A surface rich in arginine, lysine and small polar side chains poses a chemical problem for a binder: each group it covers loses contact with water and needs a suitable partner in return. The site considered here, on a Fur family transcriptional regulator from Lentilactobacillus, is of this kind, and the binder is an antibody Fv. All structures and outcomes are computational predictions, untested by experiment.

The target sequence is MPAAIEQATKVLKENNFKITKQRRAMIEFLVGTATHKFVEVTSIDDFMRKTFPNMSHNTIYRNISEFANLGIVERQVQGDRASVKFQCDFQHEHHHHFICSNCGKVIELKDCPLSPEITSQLAGCEVTGHLFQIYGLCPQCVNLMNN

The starting design is VH: QVQLQQSDAELVKPGASVKISCKASGYTFTDLEIHWAKQKPEQGLEWIGYIDPEDGETKYNEKFKGKATLTADKSSSTAYMQLNSLTSEDSAVYFCKRDDGKHWGQGTTLTVSS VL: DIQMTQSPASLSVSVGETVTITCRASENIFNALAWYQQKQGKSPQLLVYAASNLADGVPSRFSGSGSGTQYSLKINSLQSEDFGSYYCQHFDPLPETFGGGTRLEIK

Co-folded model of the target and the binder:
Amino acid sequence: MPAAIEQATKVLKENNFKITKQRRAMIEFLVGTATHKFVEVTSIDDFMRKTFPNMSHNTIYRNISEFANLGIVERQVQGDRASVKFQCDFQHEHHHHFICSNCGKVIELKDCPLSPEITSQLAGCEVTGHLFQIYGLCPQCVNLMNN
Amino acid sequence: QVQLQQSDAELVKPGASVKISCKASGYTFTDLEIHWAKQKPEQGLEWIGYIDPEDGETKYNEKFKGKATLTADKSSSTAYMQLNSLTSEDSAVYFCKRDDGKHWGQGTTLTVSS
Amino acid sequence: DIQMTQSPASLSVSVGETVTITCRASENIFNALAWYQQKQGKSPQLLVYAASNLADGVPSRFSGSGSGTQYSLKINSLQSEDFGSYYCQHFDPLPETFGGGTRLEIK
Repeated sequence: MPAAIEQATKVLKENNFKITKQRRAMIEFLVGTATHKFVEVTSIDDFMRKTFPNMSHNTIYRNISEFANLGIVERQVQGDRASVKFQCDFQHEHHHHFICSNCGKVIELKDCPLSPEITSQLAGCEVTGHLFQIYGLCPQCVNLMNN
Repeated sequence: QVQLQQSDAELVKPGASVKISCKASGYTFTDLEIHWAKQKPEQGLEWIGYIDPEDGETKYNEKFKGKATLTADKSSSTAYMQLNSLTSEDSAVYFCKRDDGKHWGQGTTLTVSS
Repeated sequence: DIQMTQSPASLSVSVGETVTITCRASENIFNALAWYQQKQGKSPQLLVYAASNLADGVPSRFSGSGSGTQYSLKINSLQSEDFGSYYCQHFDPLPETFGGGTRLEIK
């Protein structure tokens, strides 16, 4: 946890962002709540405005955009709701996830699904990227639905 | 009660400069950026830029760089926008607003006429 | 810069009808979108922030929705005080951009 906060702070400093108490608090909240799942932006907004009552909603969204552009967080939309996950490994450039549709829990998939079987179908193509996500219910949410 | 009170309408000649004020009350002036927008009569809105009153940091729409200069005075809780080298294309209503969009000034009408 | 395409440009409707106004962004804005109402001769008033969150004091007949590049403002059971102009606006990334507006008139 302290190492992840220090890494994010270092990335901000290296890109000429001030480490304001608002940015620090947002990073600490994200590390504590969004390292292993996507968290709705409204939850981040609620926390930030409880701690900083006069903070603009728009500033919270812009800070999240800054963090995303620097690779500190991932952004996603589930339904009509924006959500964010803290990037726990700054060395990886691609995202392979299982995402719980109910609670937002993320399980990282370590193997790249872009296999020789798939890439052989693209002979002569230049592949510039891919997205791989599996949606369903995590074990905890499966148990809740069965009760 | 939050209020942004703008200065009165201006009638000016081409080539002049004008400085529009936006006085904030009812909240801590340095807590939120002040944005400025331009609206020609019966037309849409155009974002000019913002100033952070705490440290004076500004961001500008590229279209208004060189045209607009944003400043803020903490002691009077007042933001200012100076418009330079005025032409008839600068005739519009100008608004200040808080970053959160919850409070807007009443608008200042600028008329540039020879 | 992000282009905001708002439609329709105008609507003529009766009290009690349901109205939908749309905005399309030229690229994903991740719900960084606000809706404003403006009466003639007045300043804009915030209706919705962050795509779907109703501003304080705004009647529940207003709702915002959408994500990515496509966003909507819905007015259920239109009231006489709802006539006026409506604007969408994205607030990230900079520069902020407003939609062209929708003039809502009584039929």

Numbering is sequential along each chain, following no antibody scheme. Binder residues are marked heavy or light; unmarked residues belong to the target. The site comprises a helical stretch bearing H57, N58, T59, Y61, R62 and S65, strands bearing R75, Q76, V77 and A82, and loop residues including K18, S56 and D80. Each round modifies the running best, initially the starting design.

The first round combines heavy G101N, light N31D and light A50P, and predicted binding is improved. In CDR-H3, asparagine supplies a hydrogen bond to N58 where glycine had no steady contact. Light D31, in CDR-L1, bonds to the backbone of A82 instead of D80, while light P50, in CDR-L2, rests against H57 as well as Y61. Heavy E33 also gains a salt bridge with R62, although CDR-H1 lets go of N54 and S56. The changes cannot be credited separately, and all three are carried forward.

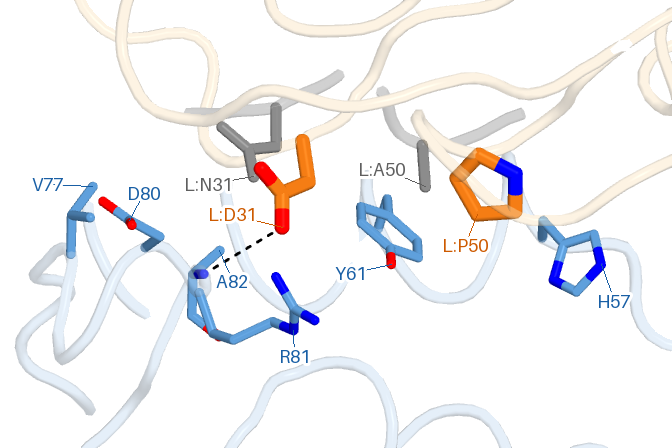
Light N31D and A50P beside target H57, Y61, D80 and A82, with old side chains gray, new ones orange and target residues blue. Here and below, any dashes link polar atoms that lie close in one sampled model; the text goes by what most predictions agree on, which may be fewer bonds.

With light N53S, in round two, predicted binding is essentially unchanged. This CDR-L2 asparagine only grazes H57 and serine makes no lasting contact, so there is probably little to lose. The running best stands.

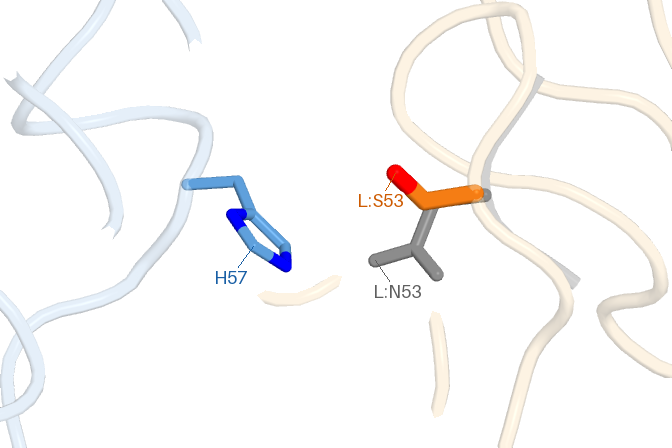
Light N53S near target H57.

Round three, light P50A with light D92N, gives a poorer predicted binder and is set aside. Alanine keeps Y61 but loses H57, and framework residue light Y49 loses its contacts with N58. In CDR-L3, light N92 preserves the hydrogen bond to S65, so the cost may lie in the looser fit around H57 and N58, though removing a negative charge could also matter.

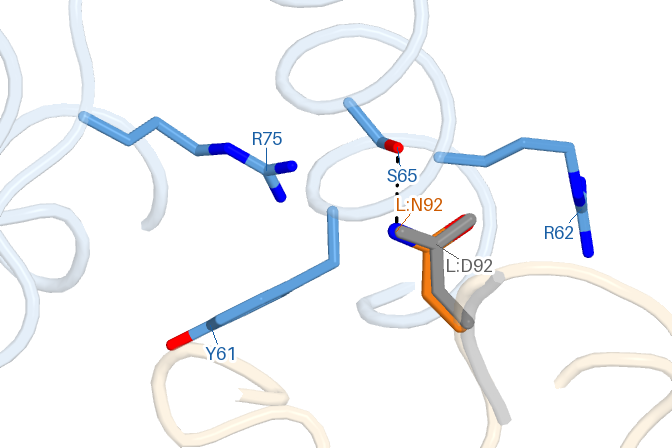
Light D92N with target Y61, R62, S65 and R75.

Heavy L32Y, heavy N101L and light P50A make up round four, and predicted affinity decreases sharply. The CDR-H1 tyrosine reaches N54 and S56, which leucine hardly met. However, heavy L101 can only lie against N58, having no polar group to bond with it, and light A50 again gives up H57. Heavy D99 also loses bonds to N58 and R62. New peripheral contacts apparently cannot repay these central losses, and none of the changes is kept.

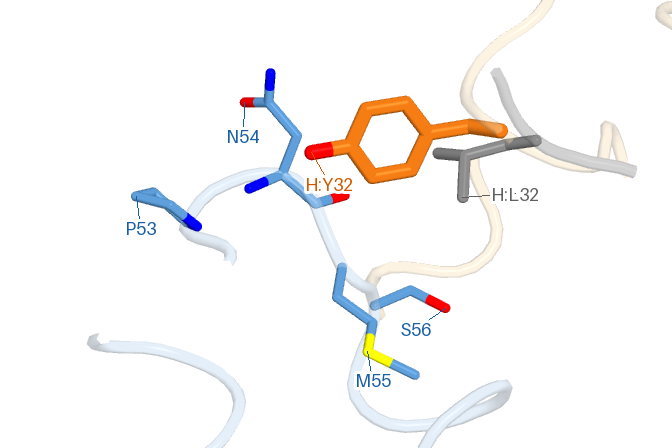
Heavy L32Y beside target N54, M55 and S56.

In round five, light P93N outperforms the running best in silico and replaces it. Proline made no steady contact from CDR-L3, whereas asparagine hydrogen bonds to S65 and N69. Light A32 now meets Y61, and light D92 bonds to S65 through backbone rather than side chain. The benefit may come from the new amide, from a loop freed of proline's constraint, or from both.

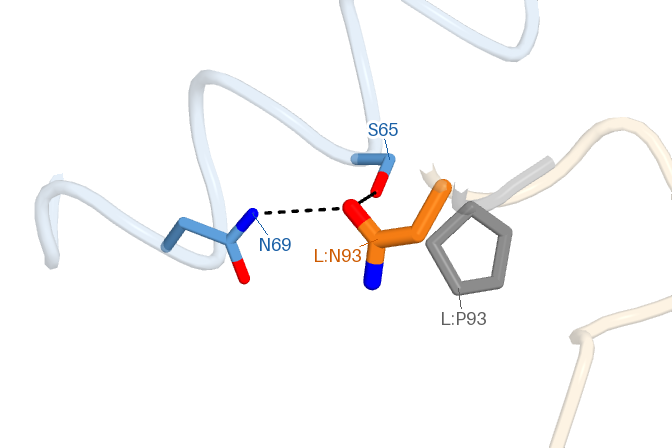
Light P93N with target S65 and N69.

Round six introduces heavy D55T, light A32G and light D92S, which together are predicted to impair binding severely. Threonine abandons the salt bridge from CDR-H2 to K18, and glycine lacks the methyl group that touched Y61. Light D92, by now salt-bridged to R75, gives way to a serine that offers the arginine only a neutral hydrogen bond. Losing two charge pairs is a plausible cause, and the variant is dropped.

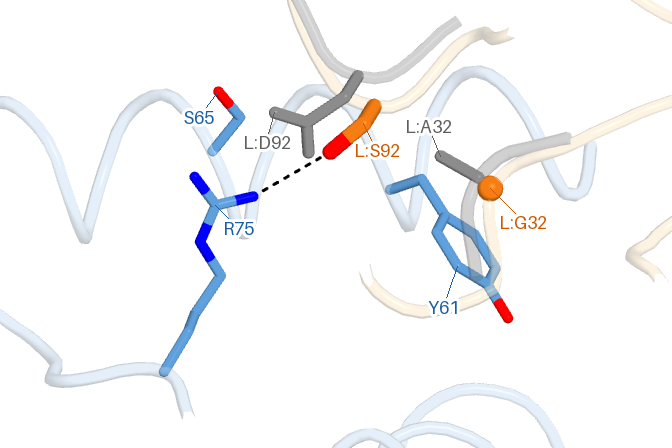
Light D92S and A32G with target Y61, S65 and R75.

Light F30S and light A32I follow in round seven, yielding a far poorer predicted binder that is not retained. Previously, the CDR-L1 phenylalanine lay across R75, Q76 and A82, and the alanine touched Y61. Serine may be too small for the first role and isoleucine too bulky for the second, but the variant cannot be placed reliably, so its contacts are unknown.

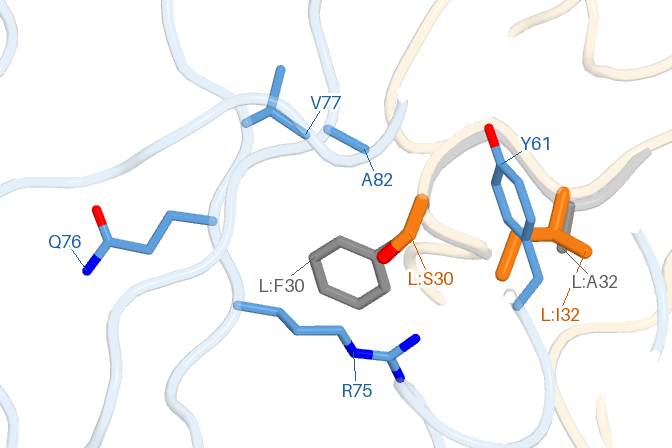
Light F30S and A32I, overlaid on the earlier pose, with target Y61, R75, Q76 and A82.

For round eight, heavy D99N joins light F30L and light D92F; predicted binding is reduced, and the running best stays. Heavy N99 still bonds to S56, N58 and T59 but cannot form a salt bridge with R62. Light L30 trades Q76 for V41, and light F92 rests on R75 without pairing with its charge. Light E27 picks up a salt bridge to R75, apparently without making up the deficit.

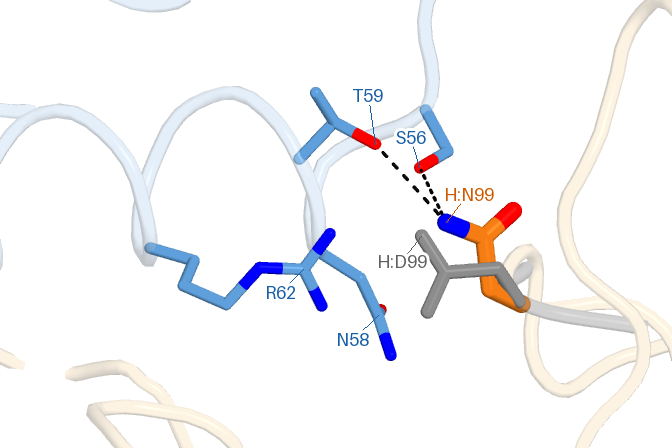
Heavy D99N among target S56, N58, T59 and R62.

Heavy D55Y, alone in round nine, underperforms by a wide margin in silico and is discarded. Tyrosine lies against K18 and T20 and bonds to the backbone of K21, but the salt bridge to K18 disappears. Elsewhere, heavy D99 loses a bond to N58 and light D31 releases A82. The lysine seems to favor a compact countercharge, and the ring may also shift the binder.

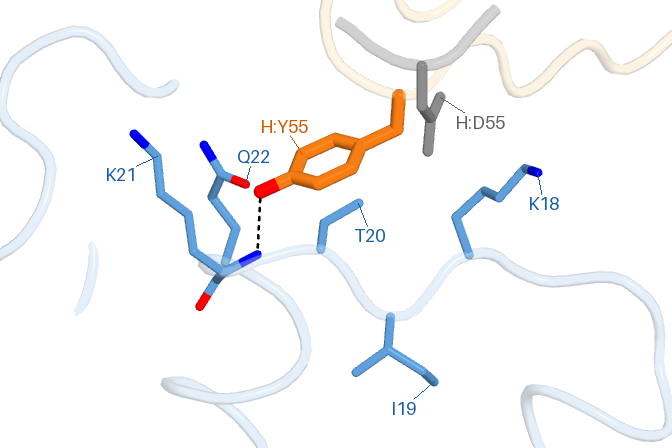
Heavy D55Y near target K18, T20 and K21, with the old binder overlaid on the new pose.

Predicted affinity decreases steeply in round ten, with heavy D100E, light F91E and light N93V, so none is adopted. Heavy E100 gains contact with S56. Light E91 hydrogen bonds to N58 but lacks the ring that lay against Y61, and light V93 cannot bond to S65 or N69. Heavy N101 and light Y49 also lose hydrogen bonds to the helix, suggesting a wider disturbance.

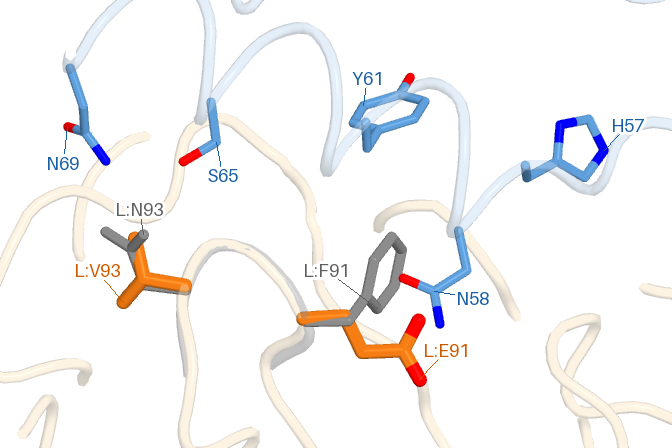
Light F91E and N93V with target N58, Y61, S65 and N69.

Round eleven tests light F30D, which is predicted to impair binding greatly and is not kept. An acid near R75 might seem attractive, yet no dependable pose emerges. Since this is the only change, it suggests that the strands need the broad nonpolar face that phenylalanine laid over R75, Q76 and A82.

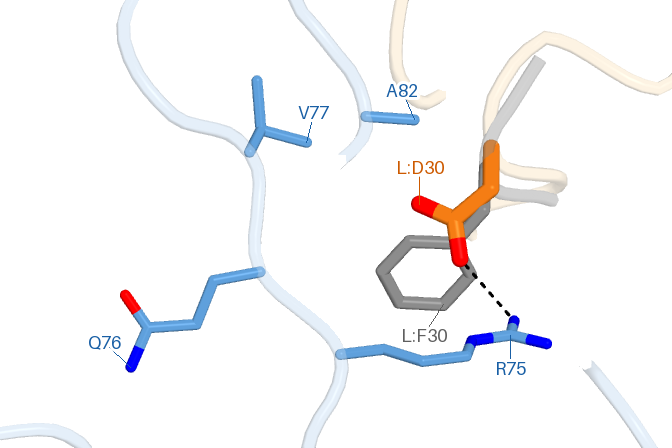
Light F30D with target R75, Q76, V77 and A82.

Heavy E33T, light F30Y and light D92L, in round twelve, leave predicted binding greatly reduced, and the running best is unaltered. Tyrosine preserves the ring's contacts and adds V77. The likelier causes are the other two changes: heavy T33 forfeits the salt bridge with R62, and light L92 the one with R75.

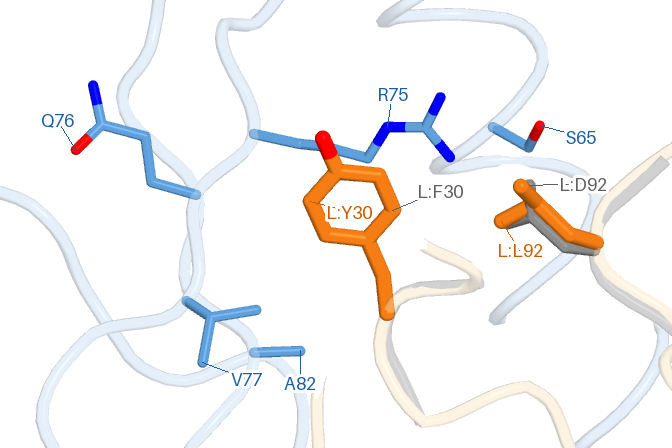
Light F30Y and D92L with target S65, R75, Q76 and A82.

Round thirteen pairs heavy E33R with heavy D99T, and the variant, a much poorer predicted binder, is dropped. Both original acids formed salt bridges with R62, and heavy D99 also bonded to S56, N58 and T59. The new binding geometry is too uncertain to read, but removing both acids while adding a positive charge plausibly repels R62.

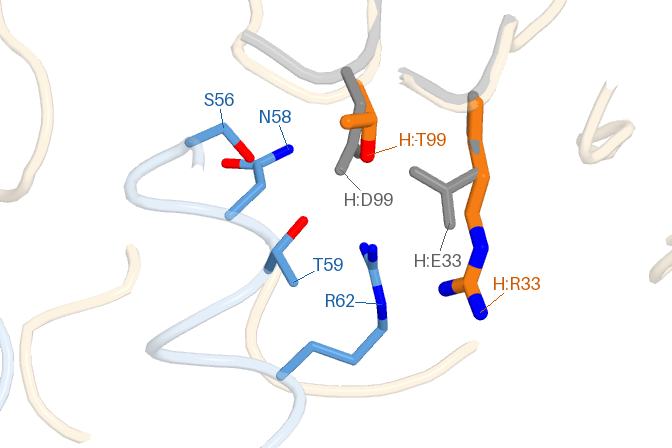
Heavy D99T and E33R, overlaid on the earlier pose, with target S56, N58, T59 and R62.

With heavy K97R and heavy D99N in round fourteen, predicted affinity increases, and the pair enters the running best. Heavy R97, like the lysine before it, only brushes N58, so contacts do not explain its role. Heavy N99 keeps bonds to S56, N58 and T59 without the salt bridge to R62. Light E96 turns from R62 to N58, and light L94 settles against R62, which remains paired with heavy E33. That arginine evidently can do with fewer acids, and the loss in round eight may have come from the light chain changes.

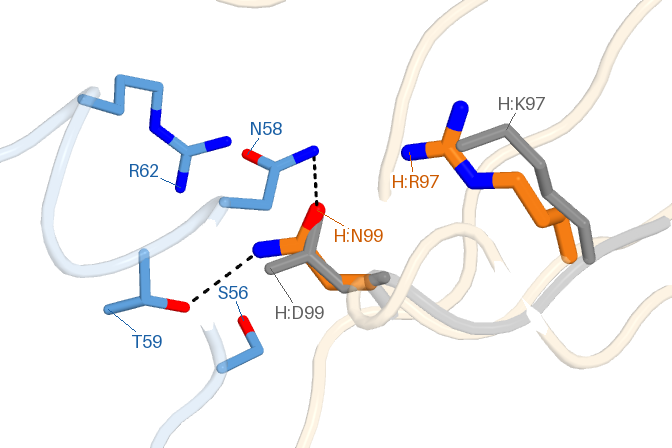
Heavy D99N and K97R with target S56, N58, T59 and R62.

In round fifteen, light F30L, light N53L and light D92R underperform markedly in silico and are set aside. Light L30 retains only A82 of the strand patch, while light L53 remains at the fringe of H57. Light R92 places a positive charge beside R75, turning a salt bridge into probable repulsion.

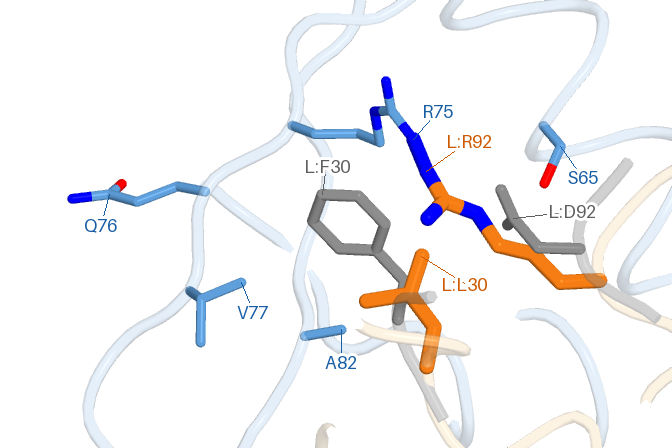
Light F30L and D92R with target S65, R75, Q76 and A82.

Round sixteen reverts two positions through heavy N101G and light D31N; predicted binding is reduced, and neither is kept. Glycine loses the hydrogen bond to N58, heavy N99 also releases that residue, and light N31 returns to the backbone of D80. At least one of these two first-round changes therefore appears to contribute in its own right.

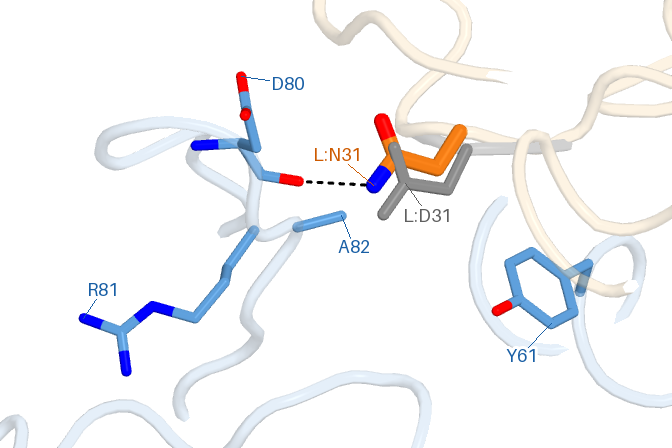
Light D31N with target Y61, D80, R81 and A82.

The overall best is the design from round fourteen, carrying heavy K97R, D99N and G101N and light N31D, A50P and P93N. It is a far better predicted binder than the start, with a confidently modelled interface, although light N93 is no longer among its steady contacts.

Its sequence is VH: QVQLQQSDAELVKPGASVKISCKASGYTFTDLEIHWAKQKPEQGLEWIGYIDPEDGETKYNEKFKGKATLTADKSSSTAYMQLNSLTSEDSAVYFCRRNDNKHWGQGTTLTVSS VL: DIQMTQSPASLSVSVGETVTITCRASENIFDALAWYQQKQGKSPQLLVYPASNLADGVPSRFSGSGSGTQYSLKINSLQSEDFGSYYCQHFDNLPETFGGGTRLEIK

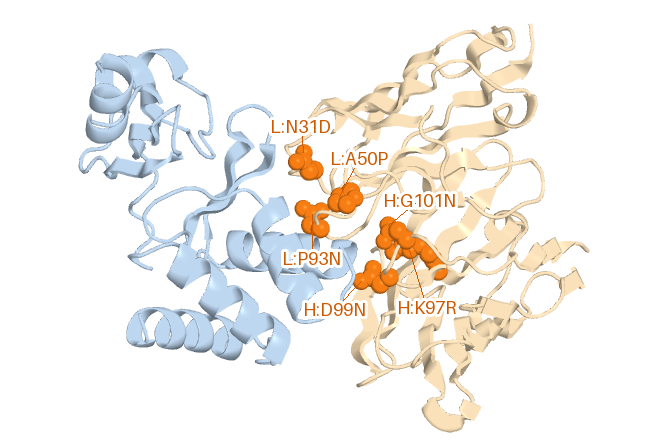
The whole final complex, with the target pale blue, the binder pale orange and side chains that differ from the start as orange spheres.

The predictions favor a binder that surrounds N58 with hydrogen bonding groups, here heavy N99, heavy N101, light Y49 and light E96, and covers H57 and Y61 with the rings of light Y49, P50 and F91 and the small light A32. On the strands they favor an aromatic side chain at light 30, with aspartate at light 31 meeting the backbone of A82. They also favor an acid for each basic residue engaged: heavy D55 for K18, heavy E33 for R62 and light D92 for R75. Light 93 does better with asparagine than proline, and heavy 99 need not be charged. Most of these preferences are inferred from combined changes, the clearest single-change evidence lying at heavy 55, light 30 and light 93. The predictions disfavor making light 30 small or charged, exchanging those three acids for neutral groups, and setting positive charge against the target's arginines.